Biochemist: The target is a putative pre-16S rRNA nuclease from an unclassified Candidatus Gracilibacteria: MYLGIDLGDKRCGVAVYVQGIVLPKAIILRPKLVSELRKLVKEYSVEELVVGLPYDLYGKKLRQLDKTKVFIEKLKNIFPDKKIVGIDERFTSFEADNILDTIGIKDKQGQKDDISAALILESYINKKKNTL

The starting binder is a nanobody, numbered sequentially along its chain: QLQLVESGGGLVQPGGSLRLSCEASGSISVFFGTAWYRQAPGKQRELVAWISDSGSIDYADSVKGRFTISRDNAKNTVYLQMNSLRPEDTAIYYCAAAVFIRFRLGLHWGKGTPVTVSS

Predicted starting complex, target first:
Amino acid sequence: MYLGIDLGDKRCGVAVYVQGIVLPKAIILRPKLVSELRKLVKEYSVEELVVGLPYDLYGKKLRQLDKTKVFIEKLKNIFPDKKIVGIDERFTSFEADNILDTIGIKDKQGQKDDISAALILESYINKKKNTL
Amino acid sequence: QLQLVESGGGLVQPGGSLRLSCEASGSISVFFGTAWYRQAPGKQRELVAWISDSGSIDYADSVKGRFTISRDNAKNTVYLQMNSLRPEDTAIYYCAAAVFIRFRLGLHWGKGTPVTVSS
């Protein structure tokens, strides 16, 4: 079972893999992220946590990327029995906009974080299937 | 297989209220989100209200403050409470469940329930 994270300074998106599909599960305030992750990891029997690595188009976003890498190391300490993976999240915001446009949602601000986490998780699952 | 059954439509006077229900059944019991759409004669189908699995909600500007979407997970049912109805709300209302698989968003549609608001 897999859980995806779009890590932000204030808000974080979370997605889970259930019943063969990726599901946008939560938008969580950053200070509450770890406590909510403990609940979700237990509830969904999560074995792998996938965190998006924020790059710009040129592969640079050094400050935010460093914060994300620090958080990944923190997660390894919090969940020592789980696999913690960073994955490139470039273009997930563009695809989140396309998904919201397909639904018809005009106010995109509150809907993108969990959708971005879903895209991060789907990218990892798809990559994993293609390497078999 | 996913099936969506809408109910609660009908004829109502302007200013009245209706509550639509969308009950989901089948092999998929969780969704990316659920939406209500409507289509008036000669018009394109438009989003009315959206509720994601995370509980995030969005409304069309034309119904904000009058319509409320809600979810009862125990009954696998999503509701649309429509208050202060106007003749321009007359349409066939469709429930749709969104499923996200392999970078594709799929919408699974109910058959629709007609709503007529007439003075």

What does the site look like?

Structural biologist: It spans a strand around target L23 and K25, and helices bearing nonpolar I99, I103 and L119 alongside acidic D114 and E122. All three binder CDR loops and part of the framework touch it. Every structure and binding change here is a computed prediction, not a measurement.

Biochemist: Call the running best the template. Does binding get worse or better with S29N?

Structural biologist: Most likely neither, so the template stays. In CDR1, S29 has no stable contact, while N29 forms a backbone-to-backbone hydrogen bond with target V22. Binder I28 and S56 also gain contacts with target I21 and Q111, respectively, without a clear predicted benefit.

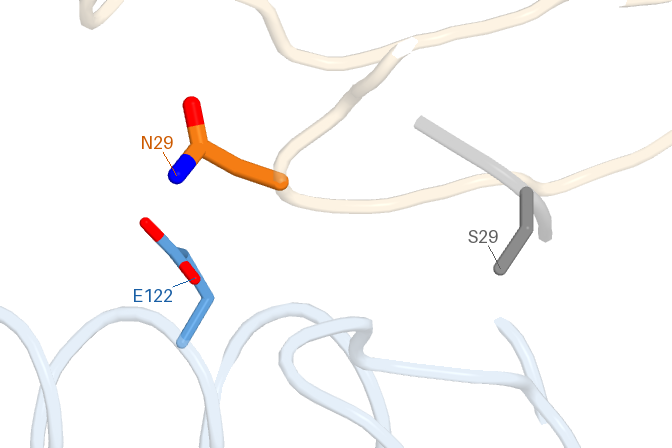
S29N near target E122, with the old side chain gray, the new one orange and the target's residues blue. Here and below, any dashes link polar atoms that lie close in one sampled model; the text counts only contacts that most of the models share.

Biochemist: How would you categorise I57H: affinity-enhancing, reducing or neutral?

Structural biologist: Strongly affinity-reducing, by prediction. I57 in CDR2 only grazes target Q111, and the histidine variant cannot be placed reliably. So slight a contact doesn't explain the loss; perhaps isoleucine supports the loop itself.

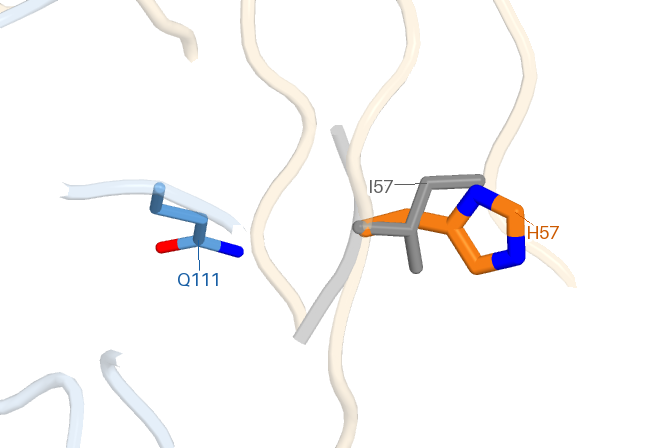
I57H beside target Q111.

Biochemist: Were the binder to carry I28P, how would it fare?

Structural biologist: Likely better, and this becomes the template. I28 in CDR1 has no lasting contact, whereas proline rests against target I21. Its ring restricts the backbone, which may hold the loop near that nonpolar side chain.

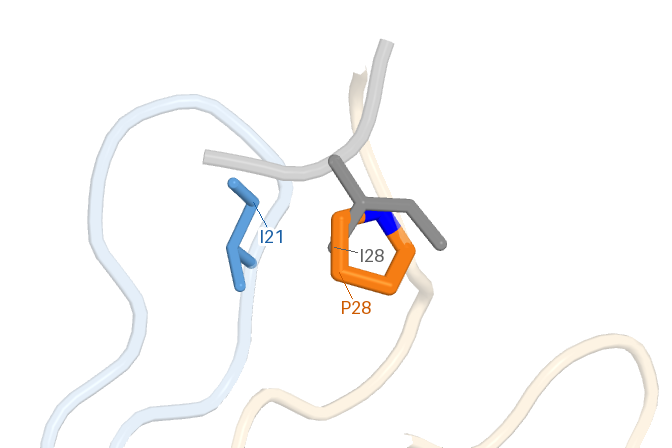
I28P beside target I21.

Biochemist: Is binding worse or better with S54Q?

Structural biologist: Much worse, the prediction says. S54 in CDR2 lies against target K25 and hydrogen-bonds to target D114. Glutamine gives up both and meets target A26, perhaps being too long to make the same bond. A new hydrogen bond from binder D58 to the backbone of target K106 doesn't compensate.

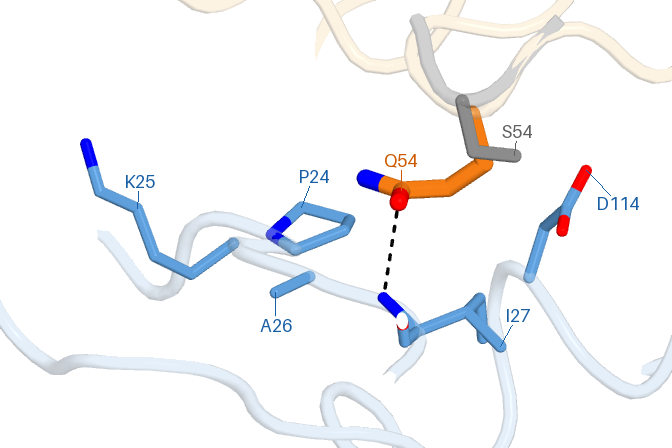
S54Q among target P24, K25, A26, I27 and D114.

Biochemist: And which category for S54M?

Structural biologist: Predicted to reduce affinity. Methionine touches target K25, A26, I27 and D114, but loses serine's hydrogen bond. Although binder S56 now bonds to that aspartate, broader packing seems a poor exchange for a small polar residue.

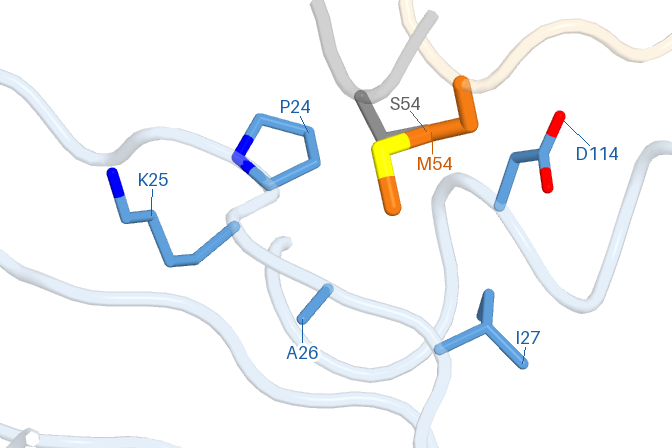
S54M among target P24, K25, A26, I27 and D114.

Biochemist: How would G26I compare with the template?

Structural biologist: Likely far worse. G26 in CDR1 just brushes target I21, and the variant has no dependable bound arrangement. Glycine may permit a backbone shape that branched isoleucine resists, though the contacts can't establish that.

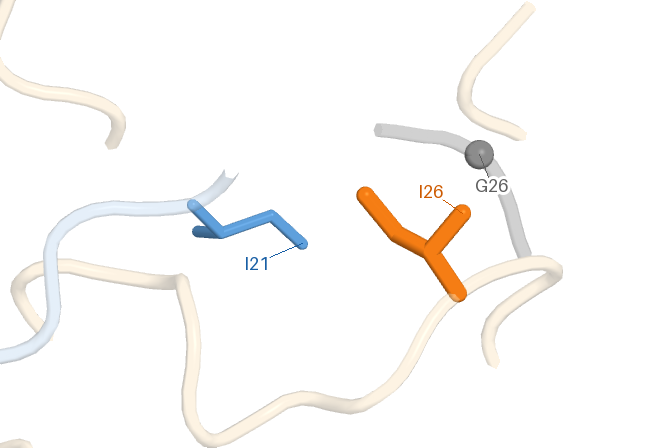
G26I overlaid on the template's pose, near target I21.

Biochemist: Does P28A help or hurt?

Structural biologist: It is predicted to hurt, so proline stays. Alanine loses the contact with target I21, and binder S54 no longer rests on target K25. This suggests that proline's ring offers something mere smallness doesn't.

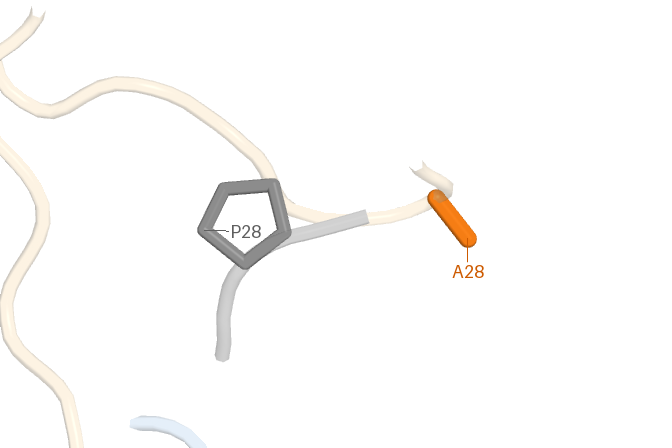
P28A, with no target residue close enough to be drawn.

Biochemist: How would you classify I57D?

Structural biologist: As sharply reducing predicted affinity. Isoleucine's marginal touch on target Q111 again gives way to an uncertain placement. With both histidine and aspartate faring badly, I infer that the binder needs a hydrophobic or beta-branched residue here for its own structure.

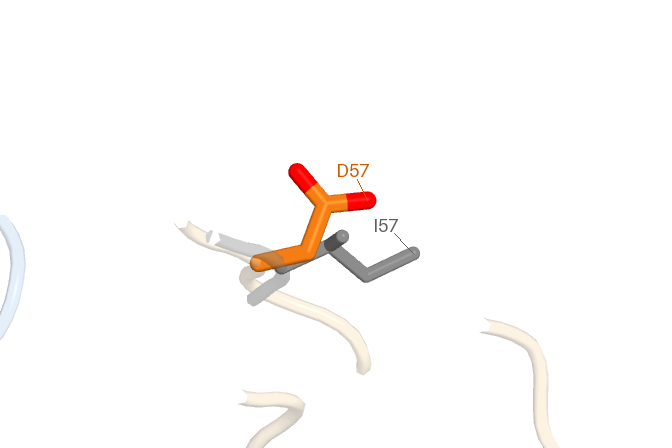
I57D, with no target residue within drawing range.

Biochemist: Suppose the binder carried S54T?

Structural biologist: Likely worse than the template. Threonine keeps the hydrogen bond to target D114, and binder S56 adds another, but packing shifts from target K25 to A26. A hydroxyl alone is apparently insufficient; the extra methyl may disturb a close fit.

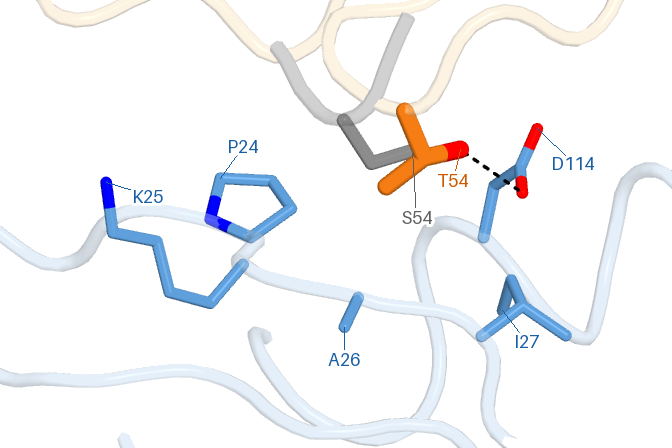
S54T among target P24, K25, A26, I27 and D114.

Biochemist: Does binding get worse or better with D53S?

Structural biologist: Better, by prediction, and the substitution joins the template. D53 in CDR2 touches target L23 and forms a salt bridge with target K25. Serine instead hydrogen-bonds to the backbone of target P24. A neutral hydroxyl sheds water more easily than a carboxylate, which may outweigh the lost charge pair.

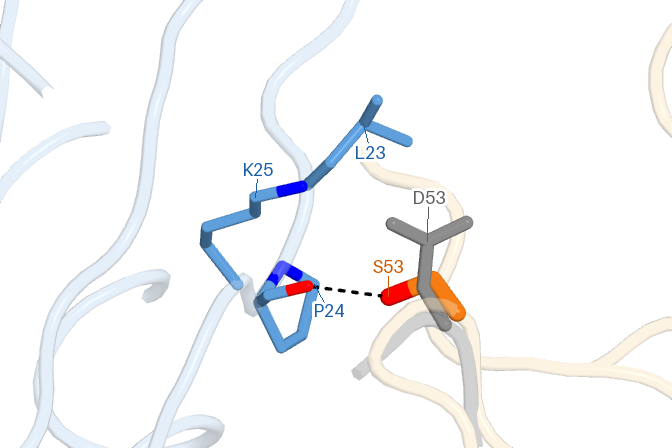
D53S beside target L23, P24 and K25.

Biochemist: Is L105S enhancing, reducing or neutral?

Structural biologist: Computed to be affinity-enhancing, so it is carried forward. L105 in CDR3 lies against target I99 and T102. Serine still touches I99 and engages target E95 through both backbone and side-chain hydrogen bonds, plausibly anchoring the loop. Binder L47 and A98 also gain packing against target I103 and I99, respectively.

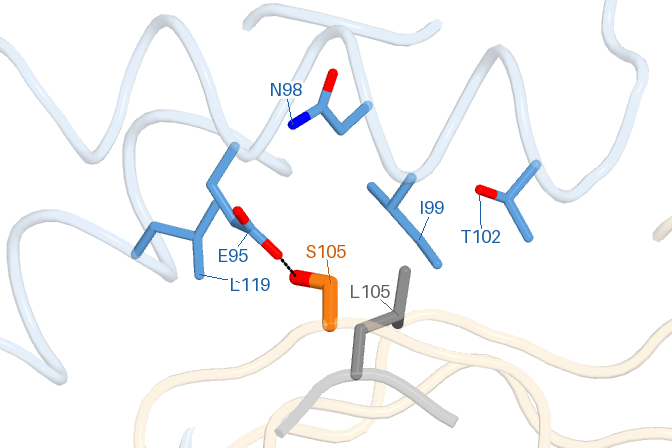
L105S among target E95, N98, I99, T102 and L119.

Biochemist: How would S105I fare against that template?

Structural biologist: Likely worse, so serine remains. Isoleucine keeps contact with target I99 but loses the bonds to target E95, while binder F100 parts from target L119. That supports polar bonding over hydrophobic bulk at this position.

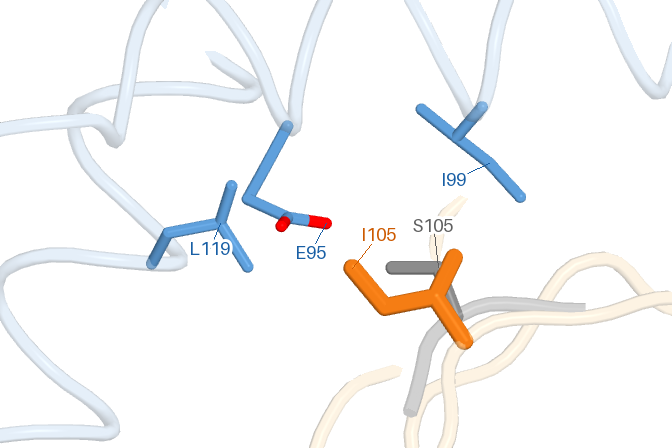
S105I among target E95, I99 and L119.

Biochemist: Is S56T better or worse?

Structural biologist: Most likely neither, and it isn't kept. Either residue at this CDR2 position sits against target Q111, so the added methyl appears to be accommodated without finding a new partner.

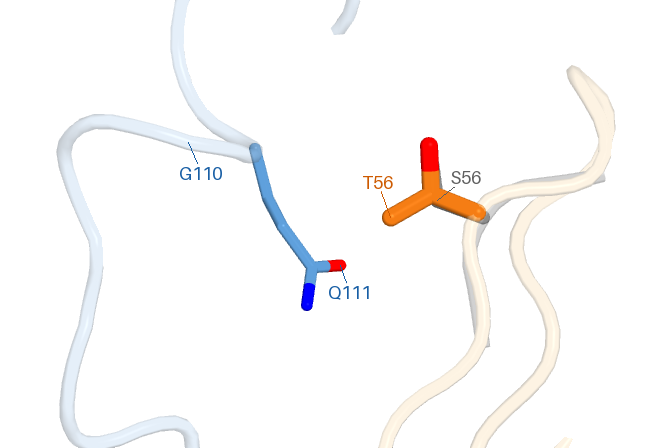
S56T beside target G110 and Q111.

Biochemist: Which category fits S29F?

Structural biologist: Affinity-neutral in the prediction, leaving the template unchanged. By now binder S29 already has the backbone bond to target V22 and touches target E122. Phenylalanine keeps both and adds packing against target Y17, V22 and I125, while binder F32 gains target P24. The contacts don't explain why this brings no advantage.

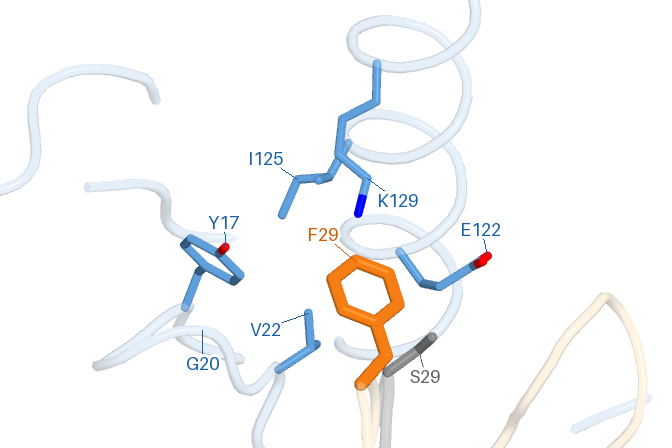
S29F among target Y17, V22, E122 and I125.

Biochemist: Were the binder to carry F100Y, how would it do?

Structural biologist: Likely on par with the template, which keeps phenylalanine. Both rings at this CDR3 position lie against target E95, L119 and E122. Tyrosine's hydroxyl gains no hydrogen bond, so the ring presumably does the work.

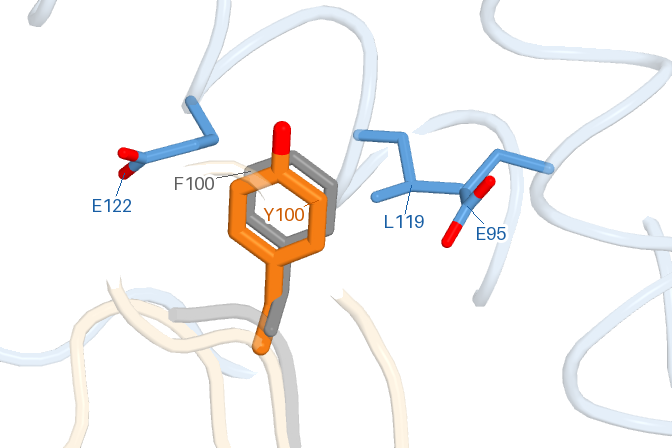
F100Y among target E95, L119 and E122.

Biochemist: Does L107P strengthen or weaken binding?

Structural biologist: It is expected to weaken it greatly. Both residues touch target T102, but with proline, binder L47, A98 and F100 lose contacts with target I103, I99 and L119, respectively. Proline's constrained backbone and missing amide hydrogen may distort CDR3 and unsettle its neighbours.

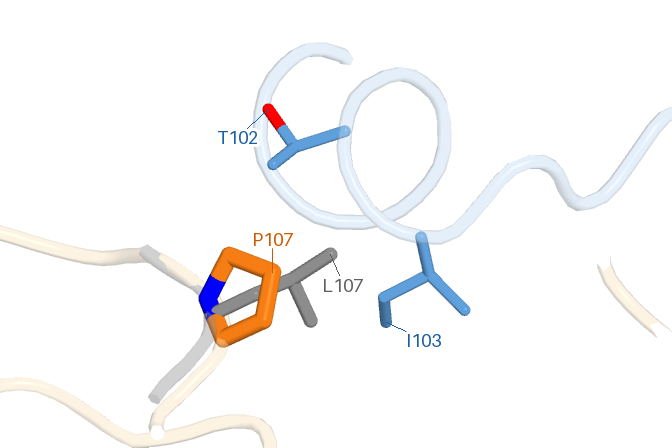
L107P beside target T102 and I103.

Biochemist: Which variant is best overall?

Structural biologist: I28P/D53S/L105S, which has a confidently modelled interface and is predicted to bind far better than the start: QLQLVESGGGLVQPGGSLRLSCEASGSPSVFFGTAWYRQAPGKQRELVAWISSSGSIDYADSVKGRFTISRDNAKNTVYLQMNSLRPEDTAIYYCAAAVFIRFRSGLHWGKGTPVTVSS

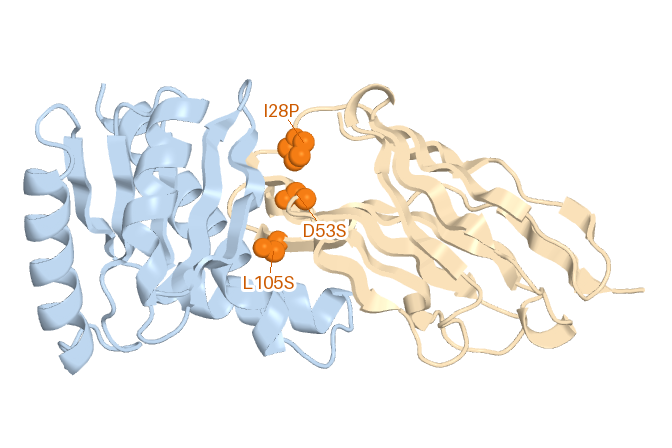
The final complex, target pale blue and binder pale orange, with side chains that differ from the start as orange spheres.

Biochemist: What does this target want from a binder?

Structural biologist: The predictions favor a hydrophobic core edged by small hydrogen-bonding residues. Binder F32, L47, W50, A98 and an aromatic ring at 100 cover the patch around target I99, I103 and L119. Binder Y37 bonds to the backbone of target I103, and the CDR1 backbone at 29 and 31 pairs with target V22. Serines are favored at binder 53, 54 and 105, bonding to the target's P24 backbone, D114 and E95, respectively.

They also favor binder G26, P28, I57 and L107, probably for loop shape, while positions 29 and 56 tolerate the substitutions tried. They argue against enlarging binder 54, placing bulky hydrophobes at 26 or 105, making 57 polar, or putting proline at 107.